The target is a Cyanovirin-N domain-containing protein from Penicillium.

Target sequence: MHLGKTLALFCLSPGALSYVITAYRNDDCSGESKRVNVWDNTCRDTNIFATKSIRVEKYGGRHQKATFFTNNGCGTAVSARYAWWADGGDGSFKKGACLKFDHDIHAYGSVSS

Starting minibinder: QSLFEKLMKMMERRMNKDAKKLFRKMPRKLKMKYFRKLVRLLLKSGGDPDDIFHKVISEMMKEFKAELAAQ

Predicted complex (target, then binder):
Amino acid sequence: MHLGKTLALFCLSPGALSYVITAYRNDDCSGESKRVNVWDNTCRDTNIFATKSIRVEKYGGRHQKATFFTNNGCGTAVSARYAWWADGGDGSFKKGACLKFDHDIHAYGSVSS
Amino acid sequence: QSLFEKLMKMMERRMNKDAKKLFRKMPRKLKMKYFRKLVRLLLKSGGDPDDIFHKVISEMMKEFKAELAAQ
């Protein structure tokens, strides 16, 4: 039941949306890792490493997409190598699972409608 | 080059492509509002500068998108 959270959203907080991941150097959620907030409307390609897997730590918002790119500088959502609903709606972007990429990821993005 | 111009370039570098387009249309008053917030947060101790830049960008974009939708 999310009634309390719904009421907090009615206060129209101007706060930004983010999702939180732990990024891993290896493709099995092992090795070097970094917890990263990925804020909406940004491209995070600094102070990270080539990423082969992630775990979702905190979901993003209802209309937010988590996007992952094989090169720096995030393009549009259409150019993302991987894109999922950041709120877990797809089922693939899910807390508890290790999400393996078939390519090295060099940028994490977030877009919303 | 002023601090305002430096921080605006650093913010733009961290935006995705669509956000950069919106940023270029954004009124100077809104840019100045979030410049002041960015400076305030960067002067506080203990924060990760990457997180601070990205959070401020996201807040600014949410506000600007809301203003555009209200037209």

The structures and binding effects that follow may be plausible, but all are computed and none is measured.

What happens when the starting binder takes R14→M/S58→M?

Prediction: Computed binding goes down, and the starting design remains the incumbent. Binder S58, in helix 4, rests against target W39 and hydrogen-bonds to the backbone of target D40. Methionine reaches further, to target A16 and L17, but cannot make that bond. In helix 1, M14 keeps the main-chain bond to target C43. Binder D50, D51 and H54 also lose hydrogen bonds, so the wider packing may come at the cost of polar fit.

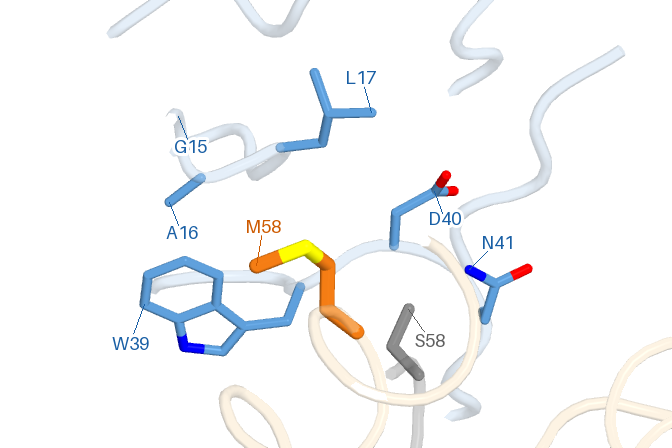
S58→M near target A16, L17, W39 and D40, with the old side chain gray, the new one orange and target residues blue. Dashes in these pictures mark polar contacts in a single prediction; only those that persist from model to model count as bonds in the text.

How does the mutant S2→T/E59→L/K62→E fare?

Prediction: Computed binding goes up, and all three replacements pass into the new incumbent. The contacts do not explain why. Binder position 2 has no steady contact either way, and L59 gives up a glancing touch on target P14 and A16. Binder K62 bonds to the backbone of target G15, whereas E62 puts a negative charge near the target's equally negative D40.

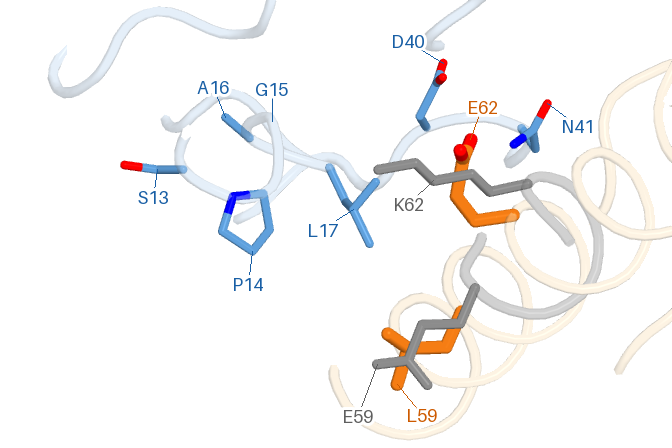
K62→E and E59→L beside target P14, G15, A16 and D40.

What does K55→G/I57→R/M61→F do in helix 4?

Prediction: It sends computed binding far down. In the incumbent, these residues lie against target W39, T42 and N41, respectively. The mutant has no reliable placement on the target, so its contacts are unknown. Glycine removes a side chain and tends to loosen helices, while arginine and phenylalanine may crowd their neighbours.

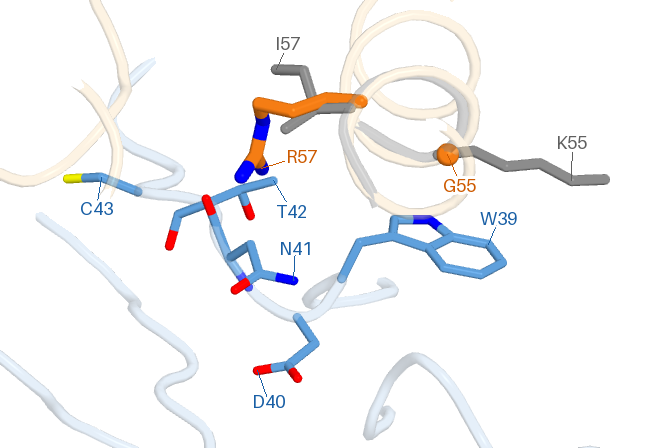
I57→R and K55→G, overlaid on the incumbent's pose, with target W39, N41 and T42.

And I57→V/M61→T/E62→F, along the same helix?

Prediction: Computed binding goes down steeply, and the binder finds no convincing position. Valine and threonine are shorter than the residues that meet target T42 and N41, and may fail to reach them. Phenylalanine removes the like charge near target D40, but any benefit is not enough to rescue the mutant.

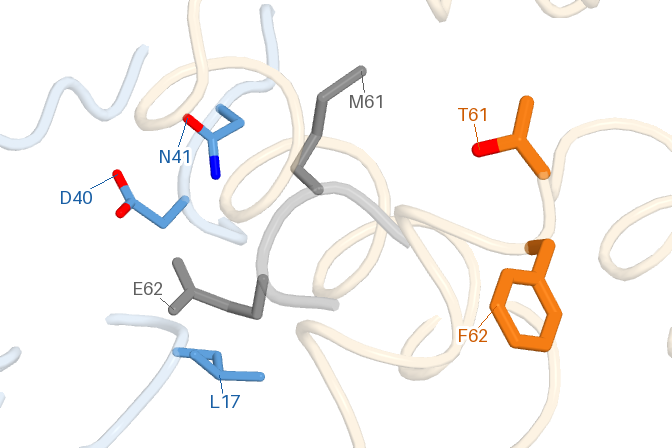
E62→F and M61→T, set onto the incumbent's pose, near target L17, D40 and N41.

Which way does S58→A/E67→I move things?

Prediction: Computed binding goes down. Binder A58 still touches target W39 but has no hydroxyl to offer the backbone of target D40. Position 67 makes no steady contact before or after, and binder D50 loses its packing on target R44 and its bond to T46. The missing hydroxyl is a plausible cause, though it is not tested alone.

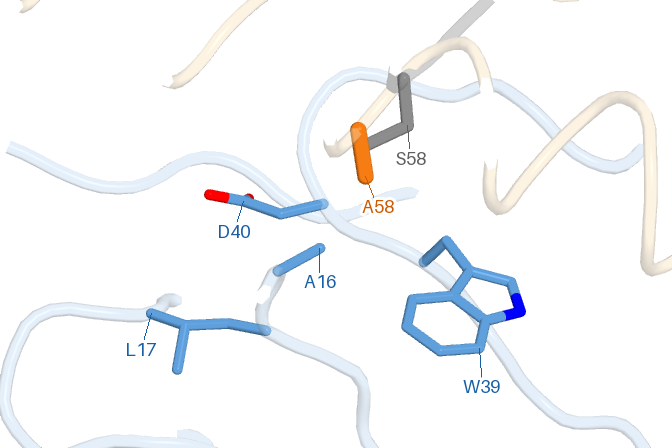
S58→A beside target W39 and D40.

Suppose the pair is A19→S/S58→R. What follows?

Prediction: Computed binding goes a long way down, with no dependable bound structure. In the incumbent, A19 of helix 2 sits against target N41, and S58 fits beside target W39 and D40. Serine makes the first contact more polar, and arginine may be too long to reproduce the close hydrogen bond at the second.

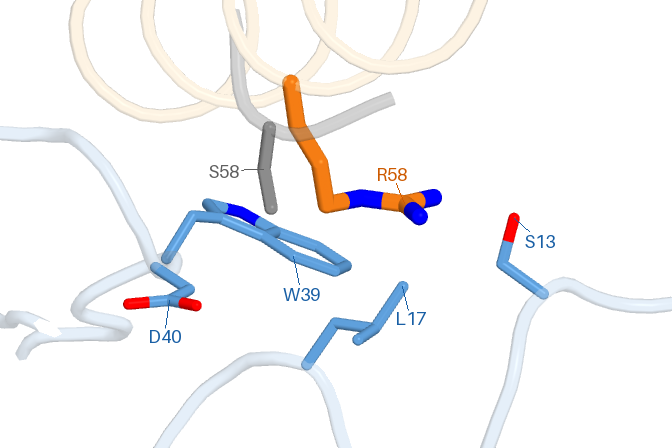
S58→R with target L17, W39 and D40.

What should we expect from R14→I/E62→A?

Prediction: Computed binding goes down sharply. Binder I14 keeps the bond to target C43, which needs only main-chain atoms, and A62 removes the like charge near target D40. Binder H54 gains a hydrogen bond to target R44, while D50 loses its packing there and its bonds to target T46 and N47. These shifts do not clearly account for so large a fall.

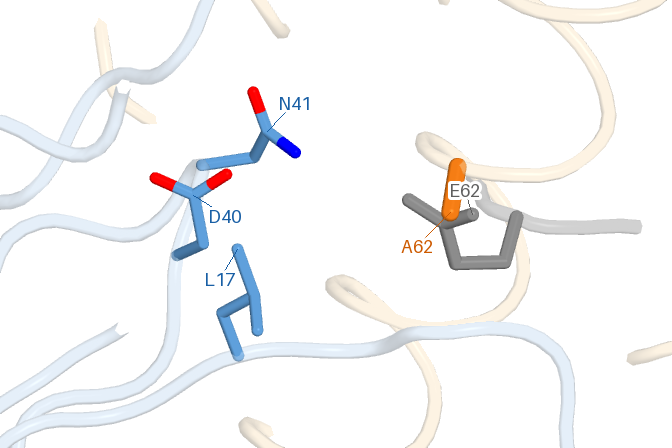
E62→A near target L17, D40 and N41.

How does R14→K/K55→Q compare with the incumbent?

Prediction: With this pair, computed binding goes down. Both positions keep their partners, K14 bonding to the backbone of target C43 and Q55 lying against target W39. Elsewhere, binder D50 loses its bond to target T46, and binder H54 comes away from target R44. That suggests helix 4 sits differently, though either replacement could be responsible.

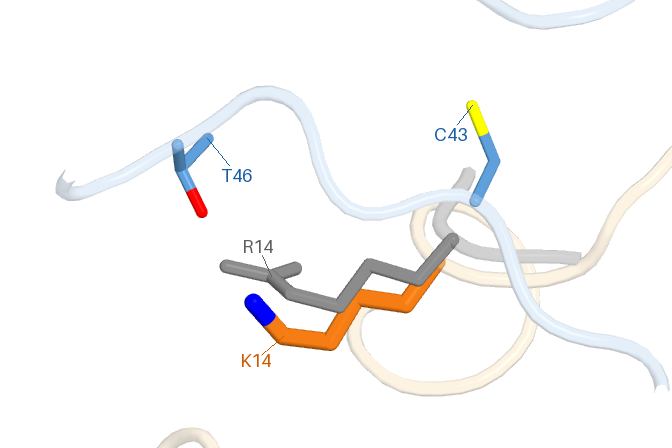
R14→K beside target C43 and T46.

What comes of D51→I/K55→V?

Prediction: Computed binding goes far down, and no trustworthy complex emerges. The carboxylate of binder D51 hydrogen-bonds to target N37 and W39, which an isoleucine side chain cannot do. Valine also has less reach than the lysine that lies along W39. The pair may therefore weaken both the polar and the nonpolar hold on that tryptophan.

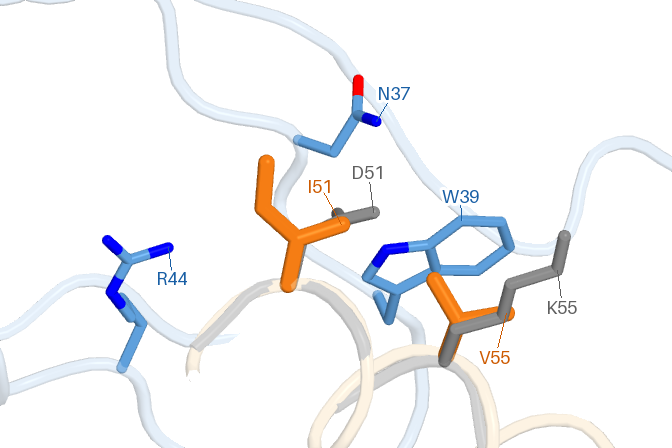
K55→V and D51→I, superimposed on the incumbent's pose, with target N37, W39 and R44.

Where does D51→S/H54→L leave the design?

Prediction: Computed binding goes down heavily, leaving the binder's placement uncertain. Binder H54 nestles among target W39, T42 and R44, a setting that seems to suit a flat, polar ring. Leucine is neither flat nor polar, and serine at 51 may be too short to bridge target N37 and W39.

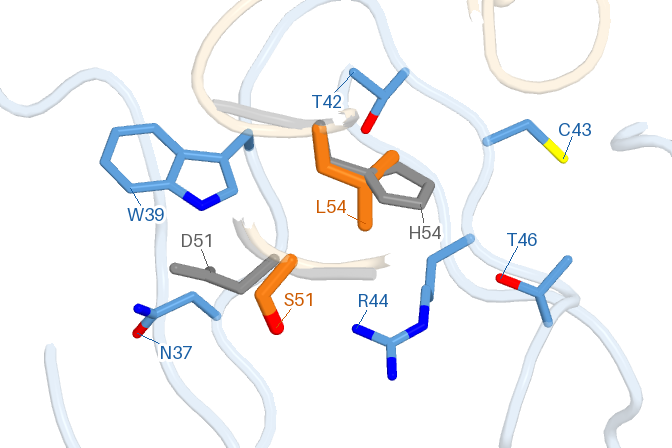
H54→L and D51→S, laid onto the incumbent's pose, among target N37, W39, T42 and R44.

What is the effect of R13→Y/N16→S/K55→L?

Prediction: The three take computed binding far down, with no credible docking. In the incumbent, R13 forms a salt bridge with target D45, and loop residue N16 pairs its backbone with target N41 while also bonding to the backbone of target S110. Tyrosine lacks the charge, serine has less reach, and leucine reshapes the surface facing target W39. Any of these could contribute.

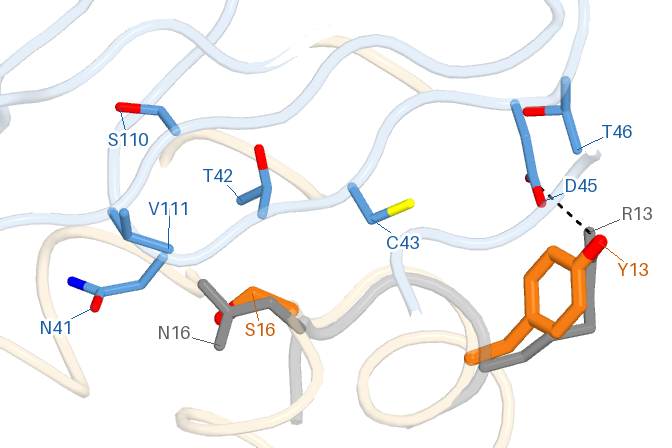
N16→S and R13→Y near target N41, D45 and S110.

What about L7→Y/K17→P?

Prediction: Computed binding goes up, and this mutant becomes the incumbent. Binder K17, in helix 2, has no steady partner, but proline settles against target C74 and G75. Its ring may also steady the start of the helix. Position 7 stays out of contact, though a contribution from tyrosine cannot be excluded. Binder D50 loses its packing on target R44 and its bonds to T46 and N47, so those contacts appear dispensable.

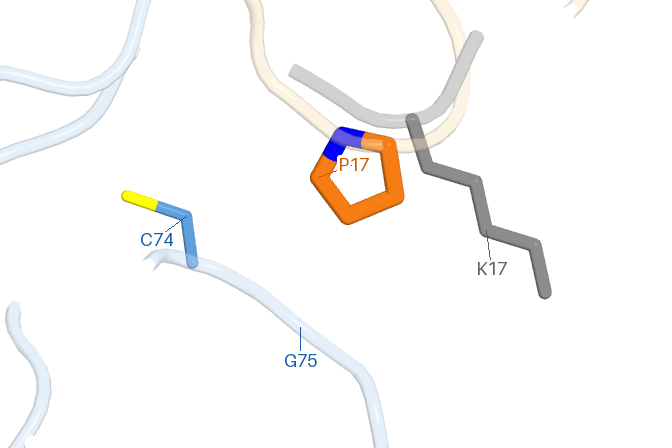
K17→P beside target C74 and G75.

How does this incumbent respond to P17→Y/D51→L/S58→N?

Prediction: Its computed binding goes down by a wide margin. Binder Y17 meets target G75 and T76, leaving C74. L51 only grazes target N37 and W39, where aspartate makes hydrogen bonds. N58 stays on W39 but bonds to target N41 instead of the D40 backbone, and binder D50 loses its salt bridge with target R44. The thinner polar network around W39 probably contributes.

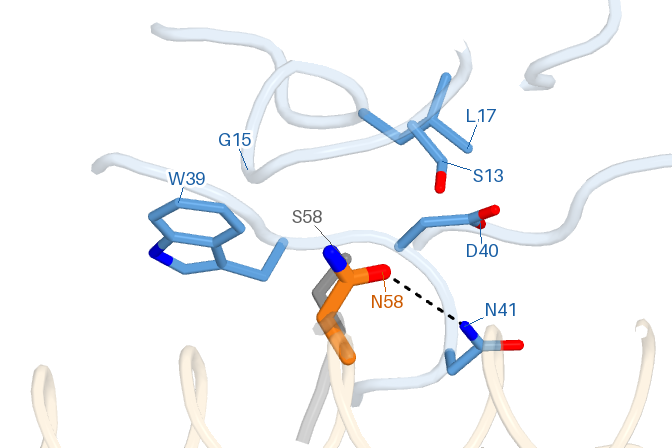
S58→N with target W39, D40 and N41.

What if the replacements are R14→Y/N16→L/H54→Y?

Prediction: Computed binding goes far down despite several new contacts. Binder Y14 touches target T46, and Y54 and D50 hydrogen-bond to it. L16 spreads over target N41, T42, C74 and V111, but the asparagine's bonds to N41 and S110 are gone. Binder P17 also leaves C74, and A19 leaves N41. Added packing seems a poor substitute for a precisely bonded loop.

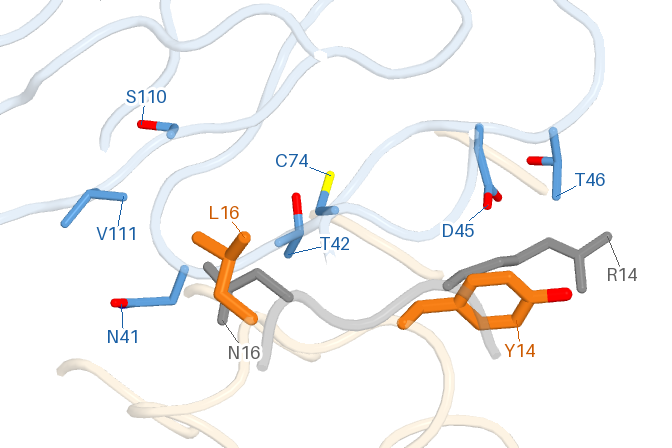
N16→L and R14→Y among target N41, T42, T46, C74 and V111.

Which way does K55→M/K65→S take the design?

Prediction: Computed binding goes up, and both replacements are carried forward. Binder M55 lies against target W39 as lysine does, and its flexible, uncharged chain may suit the indole ring better. S65 gives up the lysine's hydrogen bonds to target N41 and S112, so these appear unnecessary. Neither replacement can take the credit alone.

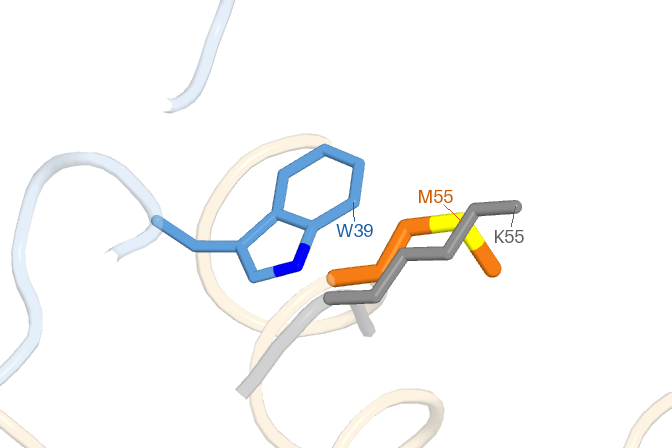
K55→M next to target W39.

What happens with N16→F/H54→Q/E67→L?

Prediction: Computed binding goes down drastically, and the bound arrangement is unresolved. Phenylalanine puts a bulky ring where binder N16 bonds to target N41 and S110. Glutamine removes the ring of H54, which in this incumbent both packs against target R44 and bonds to it. Those changes seem likelier causes than position 67, which has no steady contact in the incumbent.

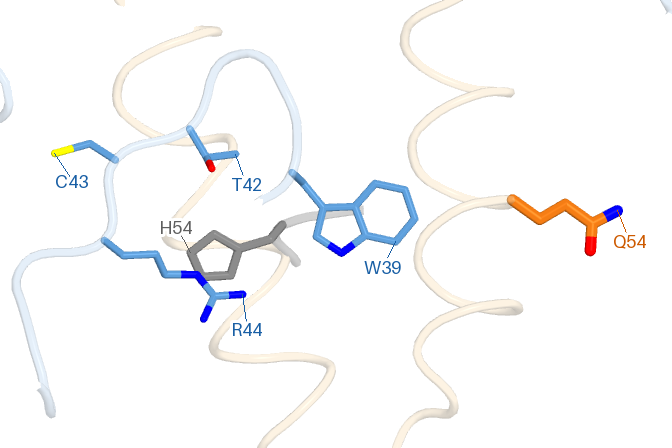
H54→Q, overlaid on the incumbent's pose, with target W39, T42 and R44.

How does R13→K/N16→S turn out?

Prediction: Here computed binding goes down. Binder K13 keeps the positive charge yet loses the salt bridge to target D45, perhaps because it lacks arginine's reach and forked tip. S16 preserves the backbone pairing with target N41 and adds a bond there, but no longer bonds to target S110. Similar chemistry does not guarantee the same contacts.

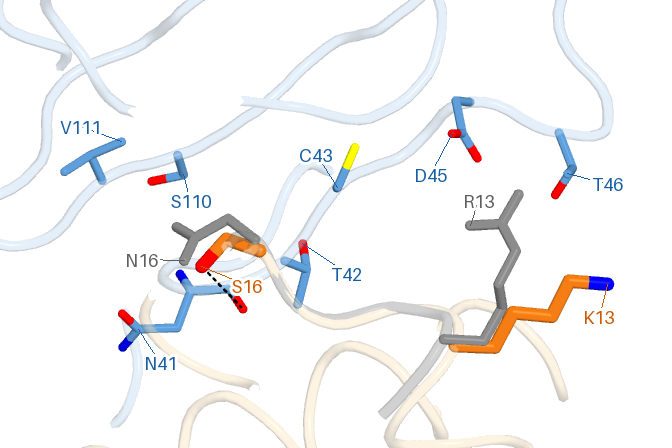
N16→S and R13→K beside target N41, D45 and S110.

What does A19→M/H54→R bring?

Prediction: It drives computed binding far down, and the binder cannot be placed with confidence. Methionine may overfill the space where binder A19 meets target N41. Arginine at 54 would bring a long, positive side chain close to target R44, so crowding and repulsion are both possible.

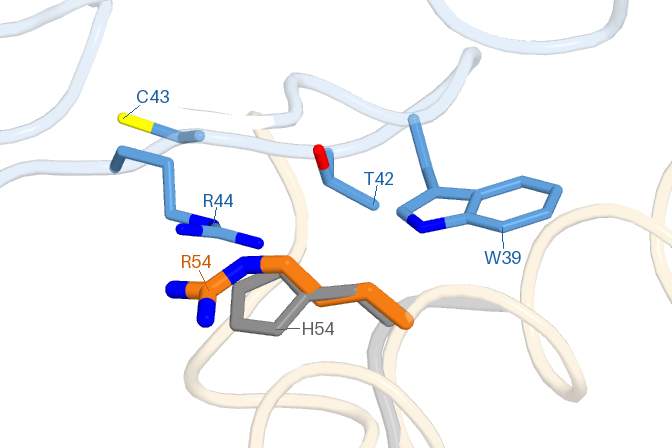
H54→R, set onto the incumbent's pose, near target W39, T42 and R44.

How does the binder take R14→K/I57→M?

Prediction: Computed binding goes down greatly, with no well-defined complex. Binder I57 fits against target N41 and T42, and unbranched methionine may not reproduce that shape. The earlier mutant containing R14→K stays docked, which casts suspicion on position 57, but its other residues differ and the comparison is not decisive.

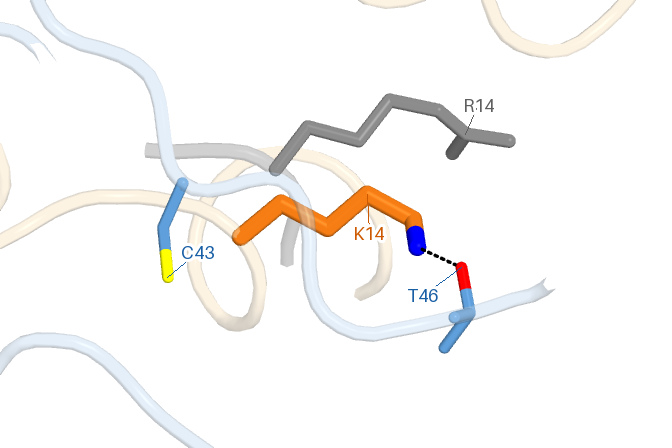
R14→K with target C43 and T46.

The best design overall carries S2→T/L7→Y/K17→P/K55→M/E59→L/K62→E/K65→S. Its computed binding is far above that of the start, and its interface is predicted with confidence.

Its sequence: QTLFEKYMKMMERRMNPDAKKLFRKMPRKLKMKYFRKLVRLLLKSGGDPDDIFHMVISLMMEEFSAELAAQ

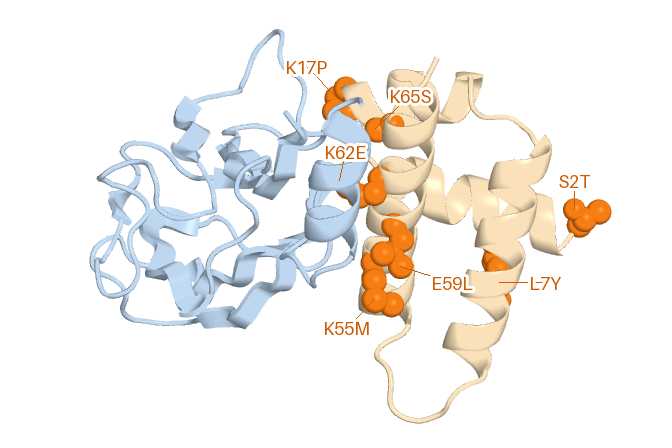
The whole final complex, with the target pale blue, the binder pale orange and side chains that differ from the start as orange spheres.

So what does this target want from a binder? The predictions favor a hold on the target stretch from N37 to D45 by two parts of the binder, although replacements always come in groups here and each single preference is an inference. In the first part, arginine at 13 pairs with target D45, the backbone at 14 bonds to target C43, and asparagine at 16 links target N41 and S110. Proline at 17 covers target C74 and G75, and a small alanine at 19 fits against N41.

In the second part, helix 4, the predictions favor surrounding target W39 with a hydrogen-bonding aspartate at 51, a histidine ring at 54, a flexible methionine at 55 and a small serine at 58 that also bonds to the backbone of target D40. Nonpolar I57 and M61 complete the surface against target N41 and T42.

The predictions argue against trading the hydrogen bonds at binder positions 16, 51 and 58 for hydrophobic bulk, replacing H54 or I57, and assuming that lysine can stand in for arginine at 13 or 14. They favor keeping that closely fitted core and making changes around its edges.